Designing a minibinder against bacterial 7,8-dihydroneopterin aldolase

The target was 7,8-dihydroneopterin aldolase: MMLELTQCLKANDPPRLRASETLYVIRLKNCAFYANHGVFDEEKALGQRFHVDVELHVNALQSLENDDIRGTIDYGAVFAAIERIVSGQRRFLIEALALDMAKALCHRFTQVEAAQVTIRKPNAPIRGVLDYVEVEVRWPFA

The starting binder was: GRLLTAKEILEYLKKNDSKEAKEFLKQQARELLRQSGSEVARRTIASIDSMTDEELARAIEGGQKILKKRRQ

Backbone model:
């Protein structure tokens, strides 16, 4: 009697969220780094500040439903991953740097189905008045 | 003359942990970078007041290298 009632209640449950695409988004905002990326020799020599936004599209329904910290993404590890890349191989293009980060995040965190990385370059060497140059890369491509 | 490294400059700031020492280095950095005249250097000067000690030390190191290379 009670087992059959339980089965009936399960059969009448509302449609559950599917763990097939993005269930939630994690954002790290305005992560600041000083590095030597850029085309010009003076950018290589002087360095400049770069600001990075990370947007992770996470597929981890099971962890979310179970409040399981073992299945969650460690925000500190995300920060460390982008920090290692920004402090590593010098890139001429911040688009290439952003792509490196997006790919690395999807590779290192299997729960991440897509990563969007935005890099701001406030000191872009452009004659004129502007706040920054910004590029945005999403991996994998939509 | 020998160029100061970012490490040596940062050690100076640690030994002389004062607003006056940091302002002295900022002024030296501005003077150094003004000699370059490039847009990169101009943008760097504009951001000096917001730099951390490490960032300032790295910028001074780089500025010295730029000017030494140009005089050769």
């Amino acid at each position: 009697m009670m087992l059959e009632l339980t089965q009936c209640l399960k059969a009448n449950d509302p449609p559950r969220l599917r763990a097939s695409e993005t269930l939630y988004v994690i954002r790290l905002k305005n992560c600041a780094f000083y590095a030597n990326h850029g085309v010009f020799d003076e950018e290589k020599a002087l360095g400049q500040r770069f600001h990075v936004d990370v947007e992770l599209h996470v597929n981890a329904l099971q962890s979310l439903e179970n409040d399981d910290i073992r299945g969650t993404i460690d925000y500190g590890a995300v920060f460390a991953a982008i920090e290692r890349i920004v402090s590593g191989q010098r890139r001429f293009l911040i688009e290439a740097l952003a792509l490196d980060m997006a790919k690395a995040l999807c590779h290192r965190f299997t729960q991440v189905e897509a990563a969007q990385v935005t890099i701001r370059k406030p000191n872009a060497p452009i004659r004129g008045v502007l706040d920054y140059v910004e590029v945005e890369v999403r991996w994998p491509f939509a | 003359g020998r160029l100061l490294t970012a490490k040596e400059i940062l050690e100076y700031l640690k030994k002389n942990d004062s607003k006056e020492a940091k302002e002295f280095l900022k002024q030296q950095a501005r003077e150094l970078l003004r000699q370059s005249g490039s847009e990169v250097a101009r943008r760097t000067i504009a951001s000096i007041d917001s730099m951390t000690d490490e960032e300032l030390a790295r910028a001074i190191e780089g500025g010295q290298k730029i000017l030494k290379k140009r005089r050769q």

Nothing here was measured experimentally; all structures and binding effects are computational predictions.

In the first trial, predicted binding under V40P and E55M was impaired. The binder's V40, in helix 3, had nestled against target F40, E42, E43 and P125, while its E55, in helix 4, lay against target Y34 and formed a salt bridge with R49. The variant could not be placed reliably on the target. Methionine cannot keep that salt bridge, a plausible cost, though the replacements were not tested separately. The starting design remained the baseline.

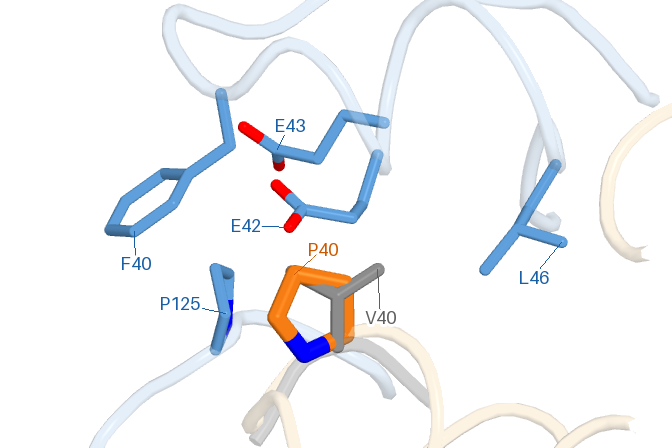
V40P near target F40, E42, E43 and P125, with the old side chain gray, the new one orange and target residues blue. Dashes in these pictures mark polar contacts in a single prediction; the description keeps to bonds found in a majority of the models.

E39L with R43K, both in helix 3, improved predicted binding. Glutamate 39 had rested on target P125, I126 and R127; leucine kept P125 and I126, nonpolar partners that should suit it better. Arginine 43 had hydrogen-bonded to the target backbone at A124 and I126, whereas lysine bonded at I126 and G128, still lying along N123. Either replacement could have supplied the gain, and both entered the baseline.

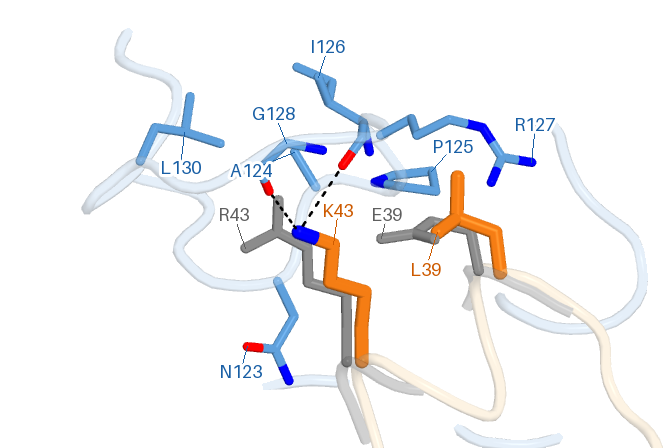
R43K and E39L beside the target stretch from N123 to G128.

For L39M with A59L, the predicted outcome was a loss of affinity. Methionine 39 added target R127 to the leucine's contacts, and leucine 59, in helix 4, settled against target L46, where alanine had only grazed L46 and Y34. The added contact does not explain the loss, and the pair was dropped.

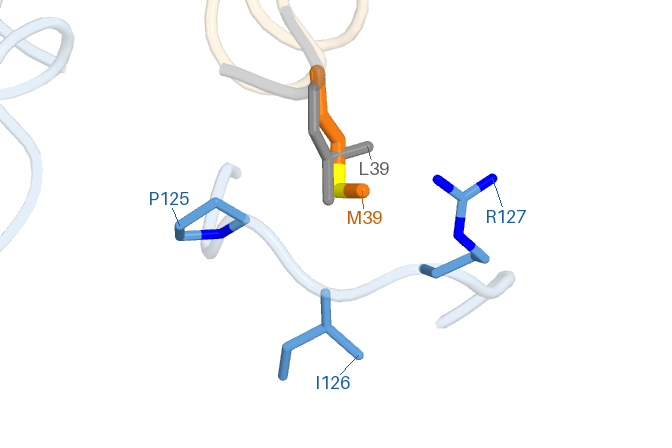
L39M with target P125, I126 and R127.

Given L33F and L39K, the binder was expected to bind far worse. Its L33, in helix 2, had leaned on target L46, and its L39 on P125 and I126; the variant had no dependable binding mode. Phenylalanine may have been too bulky, or lysine unwelcome on a nonpolar patch next to target R127. Neither was kept.

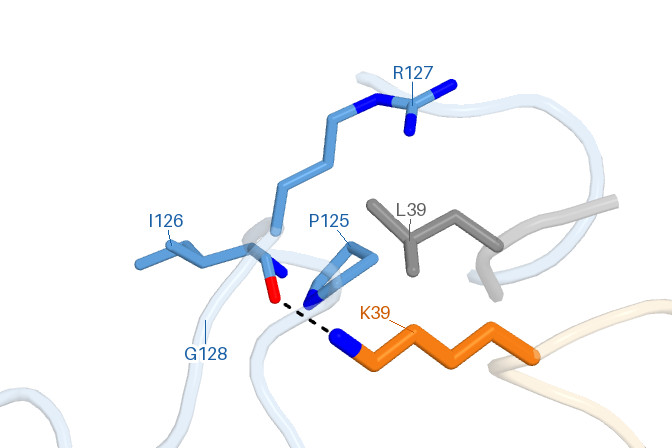
L39K with target P125, I126, R127 and G128.

With A41Y and K43H in helix 3, the computed result was a large loss of binding, and no trustworthy complex emerged. The binder's A41 had only brushed target L46, perhaps leaving little room for tyrosine. Histidine, shorter than lysine and mostly neutral, might not sustain the bonds to the target backbone at I126 and G128. The baseline stood.

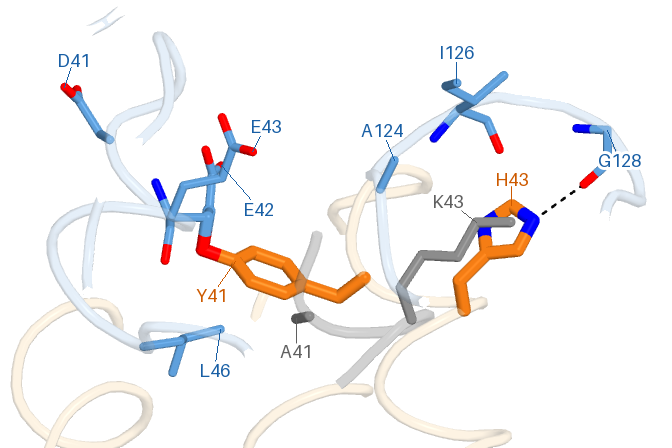
K43H and A41Y with target residues including L46, I126 and G128.

F24E amounted to a predicted improvement. Neither side chain at this helix 2 position made lasting contact with the target, so the contacts offer no explanation. An indirect effect on the binder's fold or charge was possible. E24 joined the baseline.

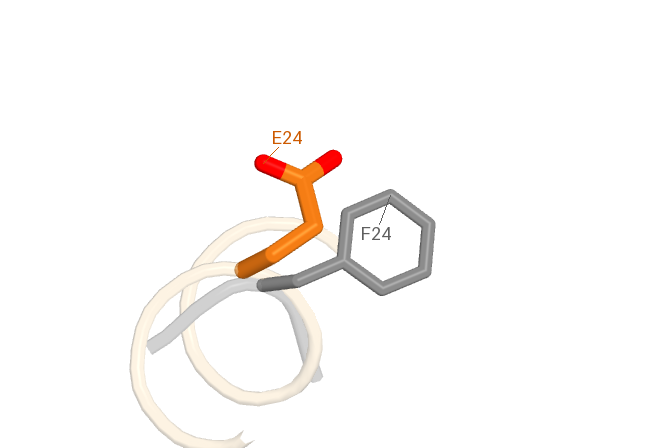
F24E, with no target residue near enough to be drawn.

Modelled binding under L39A and I66V was severely impaired. The binder's L39 had covered target P125 and I126, and its I66, in helix 4, had met target E42, A45 and L46. Both replacements trimmed nonpolar side chains, which may have left too little surface to hold the binder, as its placement became uncertain. Both were discarded.

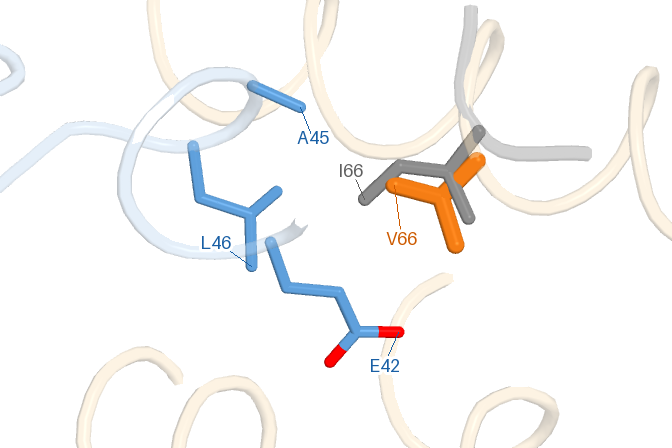
I66V with target E42, A45 and L46.

The next trial, D17P with S36I, strengthened predicted binding. Binder position 17, in a loop, had no regular target contact before or after. S36, in helix 2, had hydrogen-bonded to target E42 in the starting design but no longer did so reliably, and isoleucine only skimmed that residue. So little contact hardly accounts for the gain, although proline might have stiffened the loop. Both were carried forward.

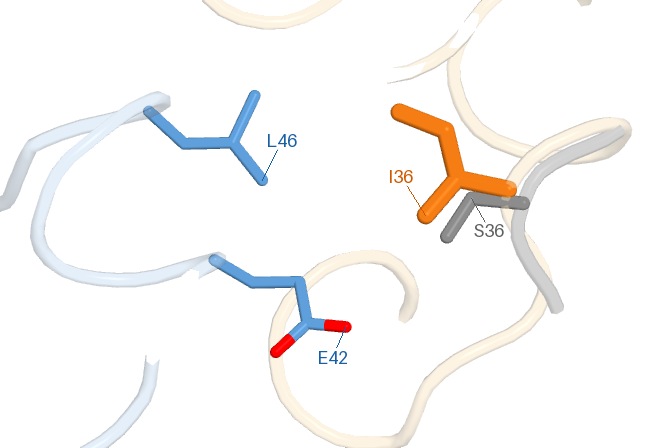
S36I with target E42 and L46.

For V40P with R42L, the prediction was essentially no change in affinity. Proline 40 kept the valine's contacts with target F40, E42, E43 and P125, probably because it is similarly compact and sits early in helix 3, where proline is least disruptive. This cast suspicion on E55M in the first trial, albeit in a different background. Leucine 42 removed a positive charge near target R127 but found no partner. The baseline was unchanged.

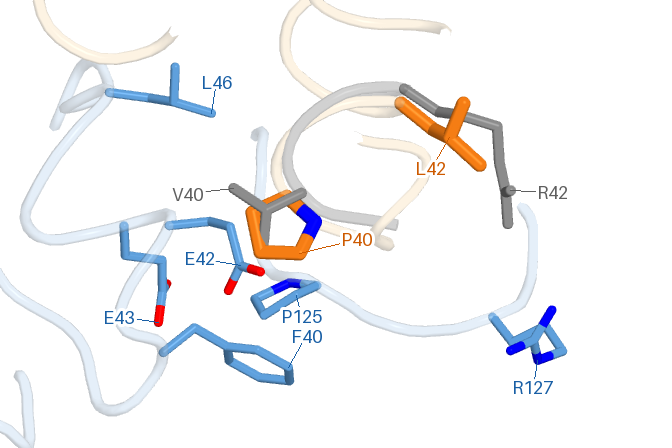
V40P and R42L with target F40, E42, E43, P125 and R127.

Given K43E and G62N, the binder was predicted to bind much worse, and no convincing complex was obtained. Glutamate cannot donate the hydrogen bonds that the binder's K43 had offered to backbone carbonyls at target I126 and G128. Asparagine also added bulk in helix 4, where glycine had just grazed target A45 and L46. Either could have been responsible, and neither was retained.

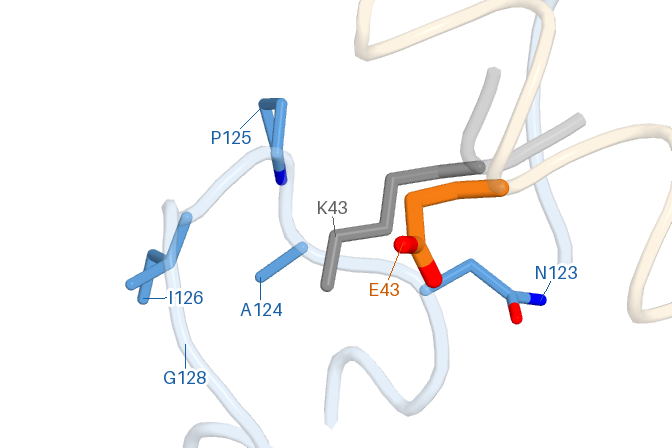
K43E with target N123, I126 and G128.

With G63Y alone, the result was a large predicted loss of binding. This helix 4 glycine had lain at the edge of contact with target L46, and with tyrosine the binder's position could not be established. The likeliest reading was that the helix passes too close to its neighbours for a ring to fit. Glycine stayed.

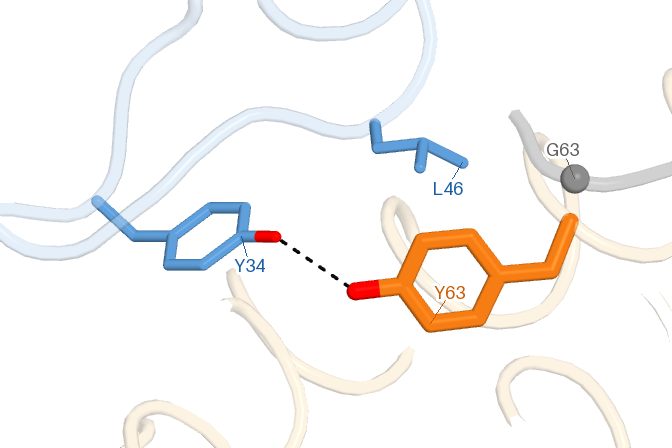
G63Y with target Y34 and L46.

L25A with R42M came out as a neutral change in the predictions. Binder position 25, in helix 2, made no consistent target contact either way. Methionine 42, like leucine before it, removed the charge near target R127 without making a new contact, suggesting that this apparent repulsion cost little. The pair was not adopted.

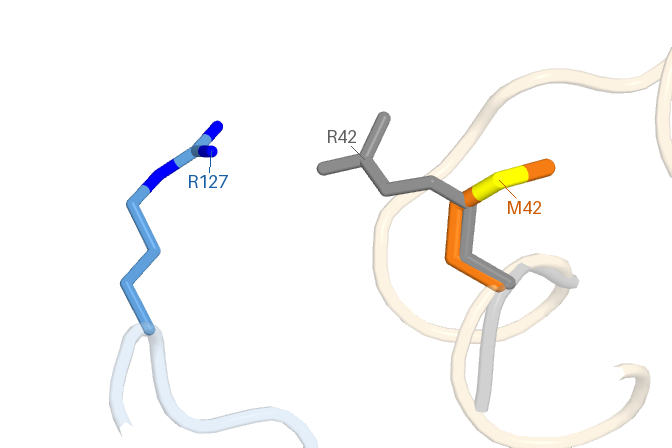
R42M with target R127.

Predicted binding under T52K and E55I was greatly impaired. Threonine 52, in a binder loop, had glanced off target R49, and lysine lost even that. Isoleucine 55 still lay on target Y34, now joined by the binder's M51, but the salt bridge to R49 was gone. Also lost were the binder's S50 backbone bond to R49, its K43 bond to I126 and its V40 contact with F40. Trading an acid for a base near R49 probably unsettled the wider interface, so the baseline was kept.

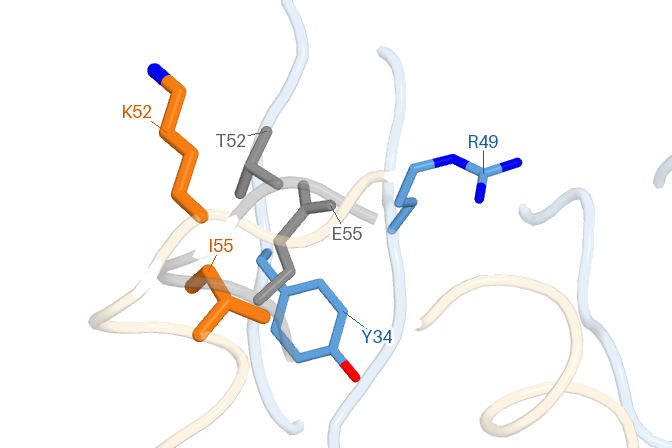
E55I and T52K with target Y34 and R49.

L33E with I66M sharply weakened computed binding. Glutamate 33 gave up the leucine's contact with target L46, and methionine 66 shifted from L46 toward D41 while keeping E42 and A45. The binder's I36 moved onto L46 and its S38 bonded to E42, but its L39 lost I126 and its K43 lost N123. Removing the original nonpolar cover from L46 seemed to have displaced the binder. Both replacements were set aside.

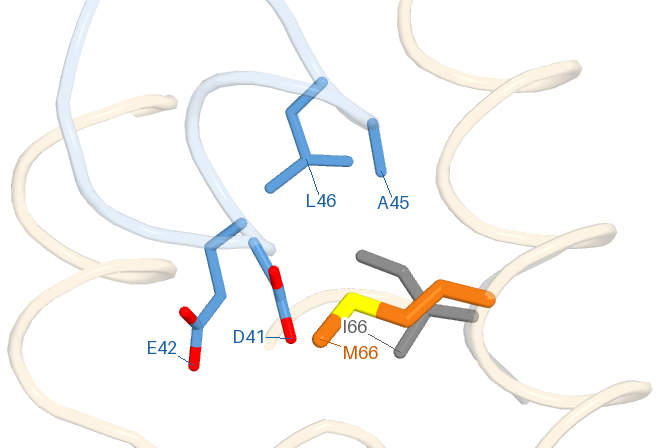
I66M with target D41, E42, A45 and L46.

For A59V with G63D, both in helix 4, the predicted outcome was a large loss of affinity. The contacts stayed marginal, position 59 with target Y34 and L46 and position 63 with L46, and did not explain it. Still, every trial enlarging either residue had fared worse, consistent with limited room, and aspartate would be a poor neighbour for leucine. The baseline held.

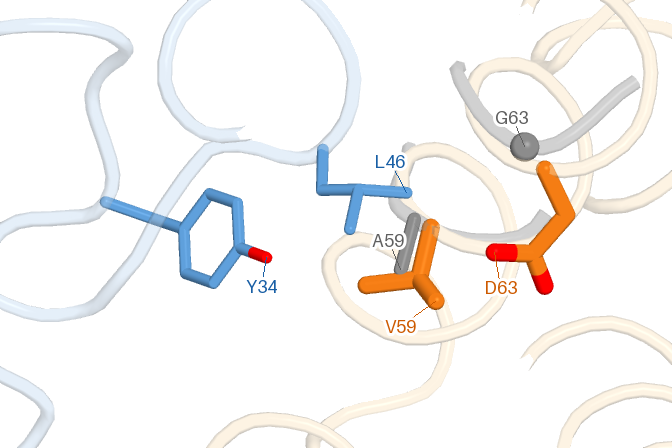
A59V and G63D with target Y34 and L46.

Given S38Y and S50M, the binder was expected to bind considerably worse. Tyrosine 38, in the loop before helix 3, rested on target E42 as serine had, and methionine 50 retained the backbone hydrogen bond to target R49. The contacts left the loss unexplained, though serines near helix ends often help shape the backbone. Both serines were retained.

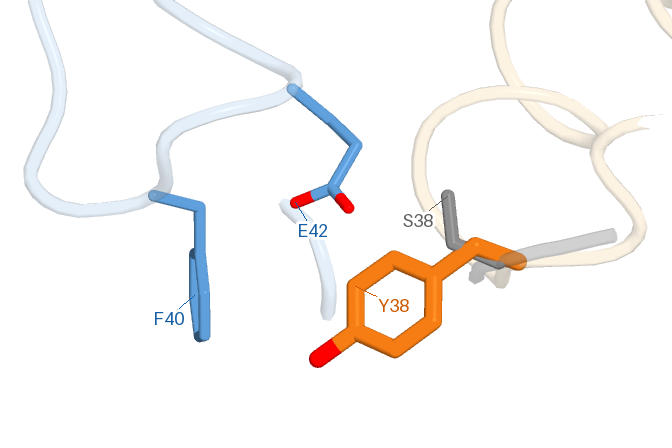
S38Y with target F40 and E42.

With K43R and T44Q in helix 3, the modelled result was a loss of binding. Arginine 43 kept the lysine's contacts and added a bond to the target backbone at A124. Glutamine 44 bonded to target Y34 and the G47 backbone, where threonine had only brushed L46, and the binder's L39 reached R127. These additions do not account for the loss, although buried polar groups may fail to repay the cost of shedding water. The pair was dropped.

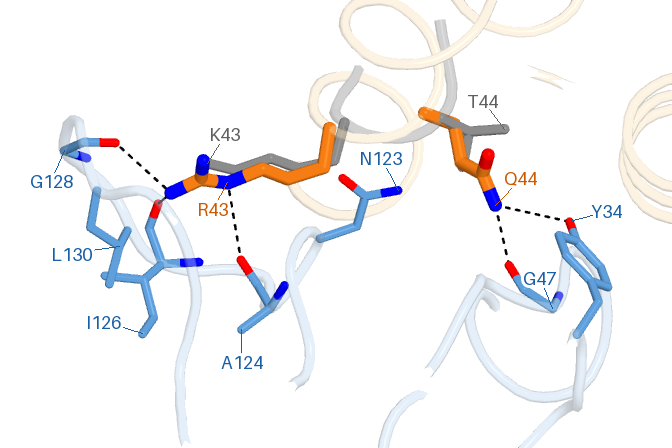
K43R and T44Q with target Y34, G47, A124, I126 and G128.

T44L with A46Q, also in helix 3, was a predicted improvement. Leucine 44 sat against target L46 and Q48, filling out threonine's faint contact, and the binder's K43 gained a backbone hydrogen bond to target N123. Binder position 46 had no persistent target contact in either form. Better nonpolar packing was the natural inference, though T44L was never tested alone. Both entered the baseline.

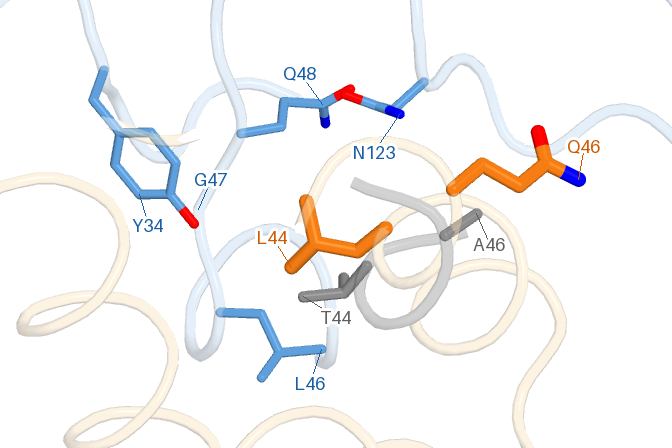
T44L and A46Q with target L46, Q48 and N123.

Predicted binding under L4K and S47A was about the same. Binder position 4, in a loop, did not engage the target before or after. Alanine 47, in helix 3, lost serine's hydrogen bond to target N123, and the K43 backbone bond to N123 went too, so these bonds appeared dispensable. The baseline was left as it was.

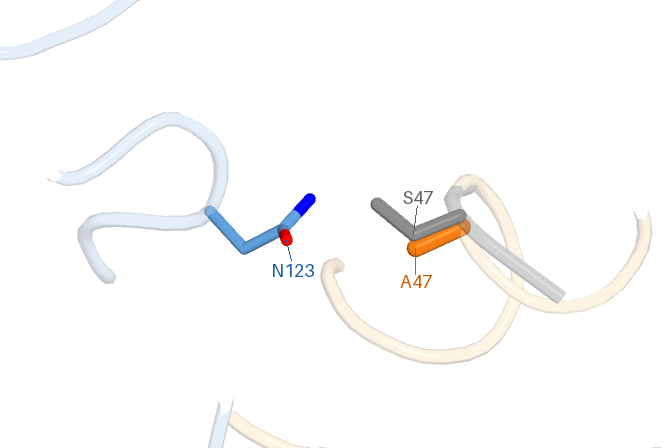
S47A with target N123.

The best design carried D17P, F24E, S36I, E39L, R43K, T44L and A46Q. It was predicted to bind far better than the starting design, with a confidently modelled interface.

Its sequence was: GRLLTAKEILEYLKKNPSKEAKEELKQQARELLRQIGSLVARKLIQSIDSMTDEELARAIEGGQKILKKRRQ

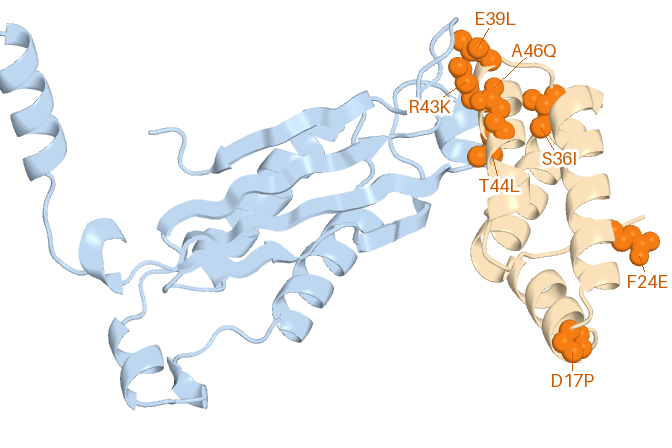
The final complex, with the target pale blue, the binder pale orange and side chains differing from the start as orange spheres.

Overall, the predictions favored aliphatic cover for target L46, supplied by the binder's L33, L44 and I66, with small residues nearby at binder positions 41, 59, 62 and 63. Against the target loop from N123 to G128, they favored leucine at binder position 39, over P125 and I126, and lysine at 43, donating hydrogen bonds to the backbone. Binder position 40 suited a compact valine or proline against target F40 and P125. At the target's strands, the favored arrangement kept the binder's E55 paired with R49 and lying on Y34. The binder's R58 also bonded to the Y34 backbone and N36, but was never varied.

The predictions argued against bulk at binder position 63 and, less firmly because the replacements came in pairs, against crowding the other small positions, shortening or charging the nonpolar contacts, removing the acid at 55, putting histidine or glutamate at 43, or enlarging serines 38 and 50. Removing the binder's charge at 42 brought no evident benefit, and extra contacts or hydrogen bonds alone were no guarantee of better predicted binding.